Biochemist: The target is the ribonuclease VapC from Pseudonocardiaceae: MIVVDAGVLIAHFDRTEVHHERATRLLLATGDEPLRMGALTMAEVLVGPCKTGTEDTVRRAMDQLGLQVVGLSSSQVAALAGLRATTGLPMPDCCSLLTAETYGAKLATFDDRLMRIAAVRAVHVLS

The starting binder is a nanobody, numbered sequentially along its chain: QVQLVESGGGLVQPGGSLRLSCAASGFITSNSSMGWYRQAPGKQRELVARFQIGEPSKYADSVKGRFTISGDNAKNTVYLQMNSLKPEDTAVYYCNARIKEEGPLSVIARYWGQGTQVTVSS

Structural biologist: Every structure and binding outcome here is computed, not measured.

Biochemist: How does S30D with I108E look for binding?

Structural biologist: Very poor; predicted binding deteriorates sharply, with no reliable bound arrangement. The binder's Ser30, in CDR1, only grazes the target, but Ile108, in CDR3, nestles against target His12, Leu27, Leu28 and Leu65. Burying a charge in that greasy patch is the likelier problem. The starting design remains our reference.

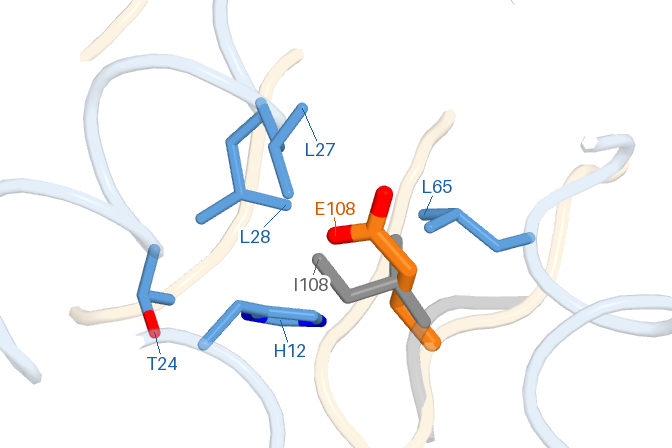
I108E beside target His12, Leu27, Leu28 and Leu65, with the old side chain gray, the new one orange and target residues blue. Only one of the repeated predictions is pictured each time, with dashes for its possible hydrogen bonds; the description keeps to bonds found in a majority of the models.

Biochemist: Do N31P, R98Y and R110K weaken the interaction?

Structural biologist: Yes, they are predicted to weaken it. In CDR3, the binder's Arg98 hydrogen-bonds to the target backbone at Gly31 and Leu65; tyrosine trades those bonds for one to target Asp32. Binder positions 31 and 110 hardly engage, but Ser33 and Tyr37 also lose bonds to the target backbone, so the cost may be spread out.

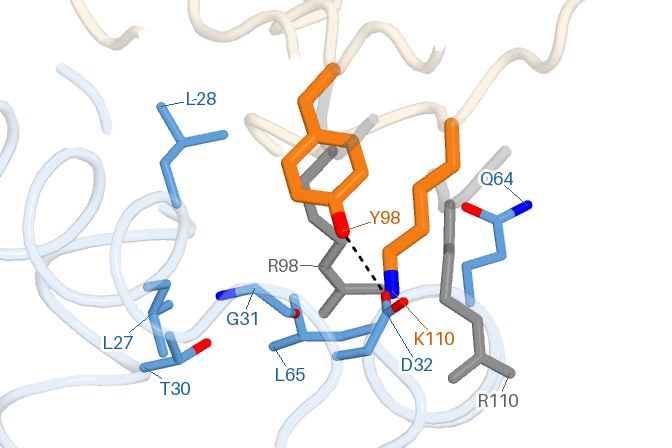
R98Y and R110K near target Leu28, Gly31, Asp32 and Leu65.

Biochemist: So if I introduce S32A, I53Y and N96L, does binding go down?

Structural biologist: No, predicted binding holds steady. The binder's Leu96 gains packing against target Gly31 and Asp32, but position 53 loses its backbone hydrogen bond to target Arg25, and Ala32 stays marginal. Gains and losses may cancel, and the reference stands.

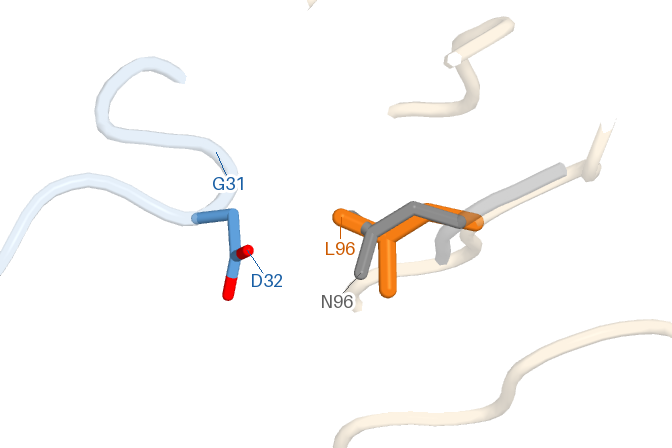
N96L beside target Gly31 and Asp32.

Biochemist: Should the variant with R50Y and G54K be considered a downgrade?

Structural biologist: No, a lateral move in the predictions, and it isn't kept. In CDR2, tyrosine extends Arg50's contact with target Gly31 to Leu28 and Ala29, while position 54 stays peripheral. The ring's hydroxyl can reach backbone groups, and it bonds to target Leu28, but similar bonds disappear elsewhere.

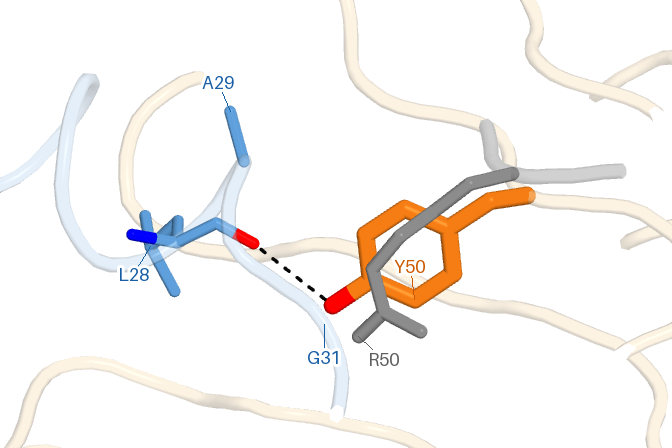
R50Y beside target Leu28, Ala29 and Gly31.

Biochemist: Could you help me understand the effect of Q52W on recognition?

Structural biologist: Predicted recognition suffers. The binder's Gln52, in CDR2, hydrogen-bonds to the target backbone at Arg25 and Ala29. Tryptophan lies against target Arg25 and Leu28 but makes neither bond, suggesting that bulk cannot replace the amide.

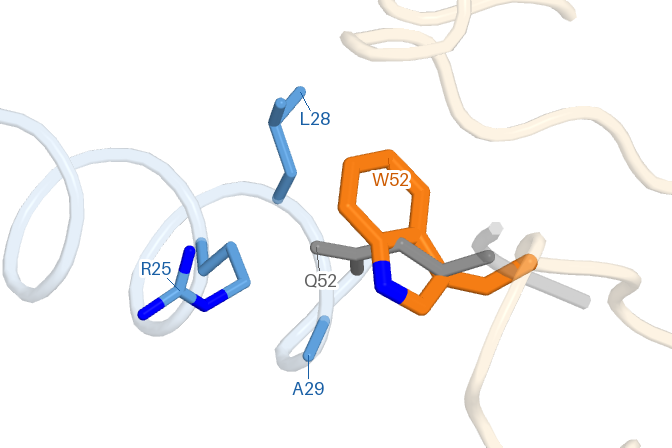
Q52W beside target Arg25, Leu28 and Ala29.

Biochemist: How do E55Q and S106V look?

Structural biologist: Poor; modelled binding deteriorates. Neutralising the binder's Glu55 removes a salt bridge to target Arg25. In CDR3, Val106 touches target His12, Arg15 and His20 but lacks serine's hydrogen bonds to His12. Either polar loss could matter.

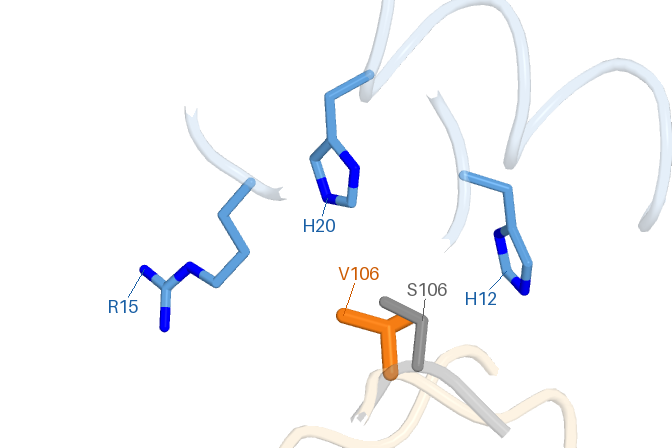
S106V beside target His12, Arg15 and His20.

Biochemist: Does Q52E weaken the interaction?

Structural biologist: Yes, severely in the prediction, which gives no dependable complex. Glutamate has nearly glutamine's shape but cannot donate hydrogen bonds, so it probably confronts the target's backbone carbonyls at Arg25 and Ala29 with a negative charge. Both replacements point to the amide's value.

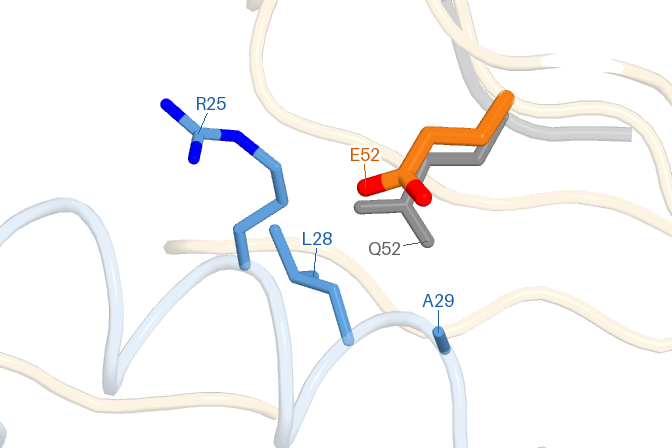
Q52E near target Arg25, Leu28 and Ala29.

Biochemist: If I introduce L105V and S106D, does binding go down?

Structural biologist: No, predicted binding goes up, and this becomes the reference. The binder's Asp106 exchanges serine's contacts with target His12 for a salt bridge to Arg15 and a hydrogen bond to His20. The smaller Val105 still meets target Phe13 and Thr57, giving up Val58 and Ala61. The charge pair is a plausible cause, though the mutations come together.

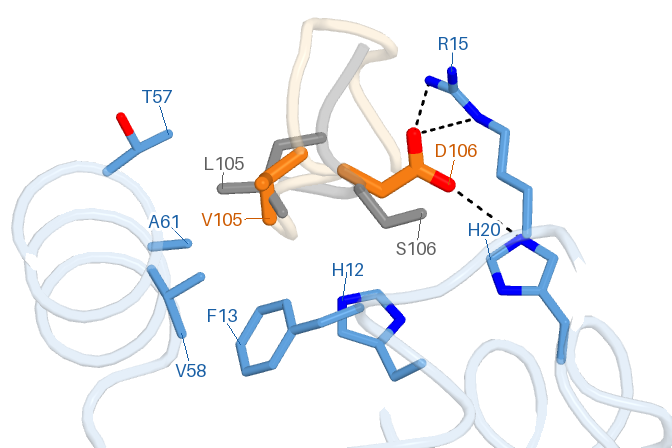
L105V and S106D among target Phe13, Arg15, His20 and Thr57.

Biochemist: Is D106E with I108R a downgrade from that reference?

Structural biologist: Yes, a large predicted downgrade, with no trustworthy placement of the binder. Glutamate retains the charge that pairs with target Arg15, though its length may not suit. I suspect arginine more, since it replaces the isoleucine lying against the target's leucines.

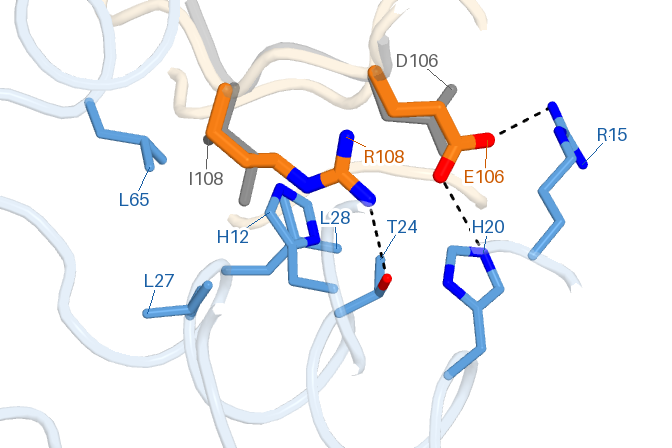
I108R and D106E near target Arg15, His20, Leu28 and Leu65.

Biochemist: What does A109Y do to recognition?

Structural biologist: Predicted recognition improves. The binder's Ala109, in CDR3, has no lasting contact, whereas tyrosine reaches target Gln64. The ring probably helps by covering more surface, and it joins the reference.

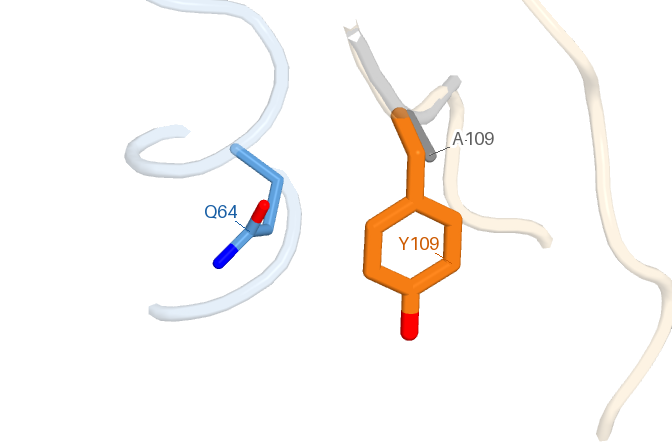
A109Y beside target Gln64.

Biochemist: How do S33Y, G103D and I108R look?

Structural biologist: Very poor; predicted binding falls steeply, and no convincing complex emerges. Besides charging position 108, this variant enlarges the binder's Ser33, which bonds to the backbone of target Leu28, and replaces Gly103, whose backbone bonds to target Arg15. Any of these could contribute.

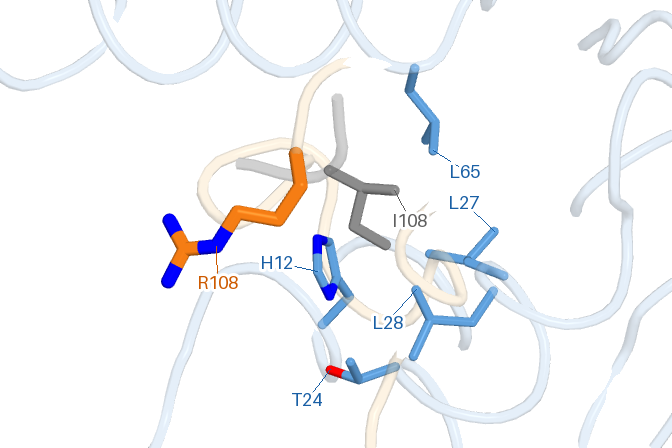
I108R, laid onto the earlier design's pose, near target His12, Leu27, Leu28 and Leu65.

Biochemist: Do S33N and E55D weaken the interaction?

Structural biologist: Yes, the modelled interaction is much weaker. The binder's Asn33 still touches target Leu28 but loses serine's hydrogen bond, and Asp55, apparently too short, loses the salt bridge to target Arg25. The binder's Gln52 also loses its bonds to the target backbone, so these modest changes seem to unsettle a whole network.

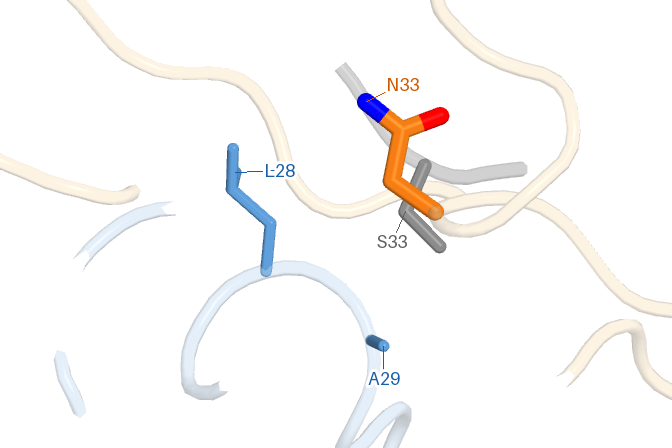
S33N beside target Leu28 and Ala29.

Biochemist: If I introduce N31E, R98K and V107I, does binding drop?

Structural biologist: No, it is predicted to rise, and all three enter the reference. The binder's Lys98 keeps the backbone bond to target Gly31, lets go of Leu65, and bonds to Thr30 and the Leu27 backbone. Its compact ammonium group may suit that cluster of oxygens. Binder Glu31 rests against target Leu28, which asparagine only brushes, while Ile107 retains valine's contacts with target Ala61 and Gln64. Elsewhere, binder Glu102 gains a salt bridge to target Arg15, and binder Arg110 shifts from target Asp32 to Gln64 and Leu65. No single mutation can take the credit.

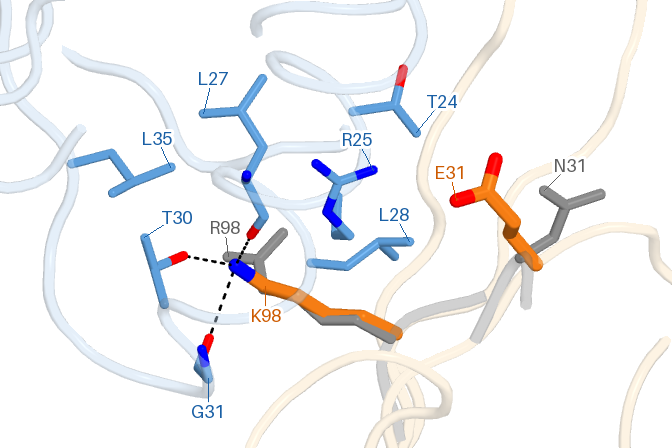
R98K and N31E among target Leu27, Leu28, Thr30 and Gly31.

Biochemist: Should K58F, K100Q and I108K count as a downgrade?

Structural biologist: Yes, a major one by prediction, leaving the binding mode uncertain. Phenylalanine cannot make the bond from binder Lys58 to the backbone of target Ala29, while binder Lys100 has little contact to lose. Position 108 again receives a charge. Every such variant fares badly, although none changes that position alone.

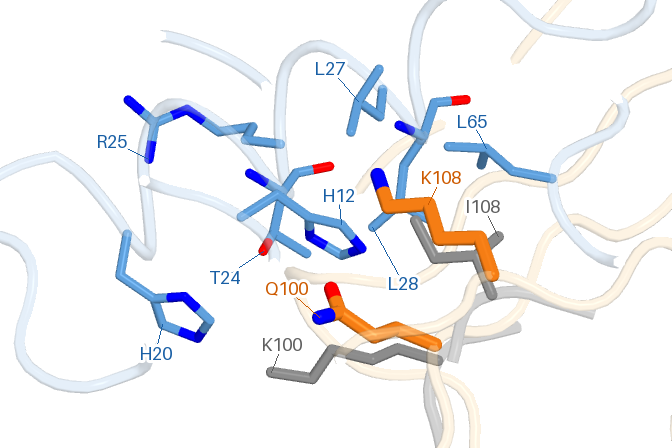
I108K and K100Q, laid onto the earlier design's pose, near target His12, Thr24, Leu28 and Leu65.

Biochemist: I wonder how K98R, V105I and D106S affect recognition.

Structural biologist: Computed recognition suffers. The binder's Ser106 returns to target His12, surrendering the links to Arg15 and His20. Binder Arg98 keeps lysine's hydrogen bonds but loses its packing, and Ile105 touches the same residues as valine. That supports aspartate at 106 and lysine at 98 without separating them.

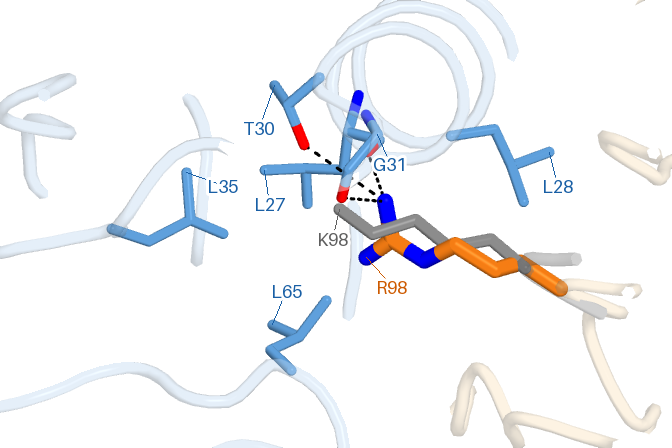
K98R beside target Leu27, Leu28, Thr30 and Gly31.

Biochemist: How does E102D look for binding?

Structural biologist: Unremarkable, with predicted binding essentially unchanged. Either acid at this CDR3 position pairs with target Arg15, so length seems to matter little here. The reference keeps glutamate.

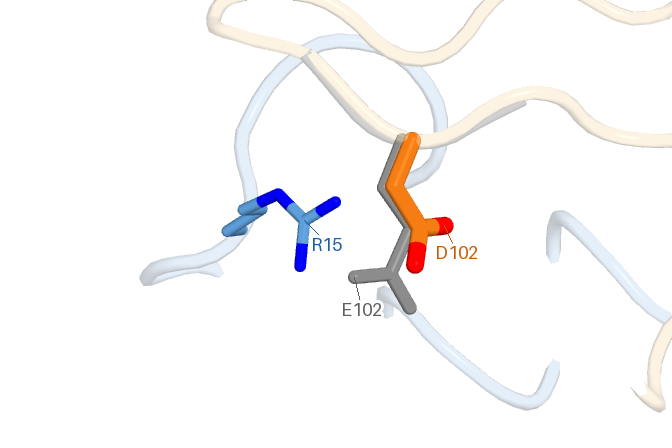
E102D beside target Arg15.

Biochemist: Which design comes out best overall?

Structural biologist: The one carrying N31E, R98K, L105V, S106D, V107I and A109Y. It is predicted to bind far better than the start, with a confidently modelled interface: QVQLVESGGGLVQPGGSLRLSCAASGFITSESSMGWYRQAPGKQRELVARFQIGEPSKYADSVKGRFTISGDNAKNTVYLQMNSLKPEDTAVYYCNAKIKEEGPVDIIYRYWGQGTQVTVSS

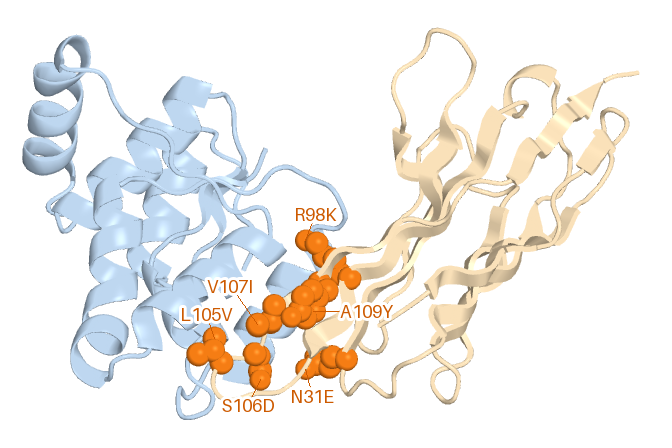
The final complex, with the target pale blue, the binder pale orange and side chains that differ from the start as orange spheres.

Biochemist: So what does this target want from a binder?

Structural biologist: The predictions favor a CDR3 with hydrophobic side chains: Ile108 against target His12, Leu28 and Leu65, Val105 against target Phe13, and Ile107 and Tyr109 against target Gln64. They also favor acids facing the target's arginines, with Asp106 and either acid at 102 for Arg15, and glutamate at 55 for Arg25. The target backbone from Arg25 to Gly31 is best met by hydrogen-bond donors, notably the binder's Ser33, Gln52 and Lys98.

The predictions argue against an acid or a bulky ring at binder position 52. From combined mutations, they also discourage any charge at 108, a larger residue at 33, and shortening or neutralising Glu55.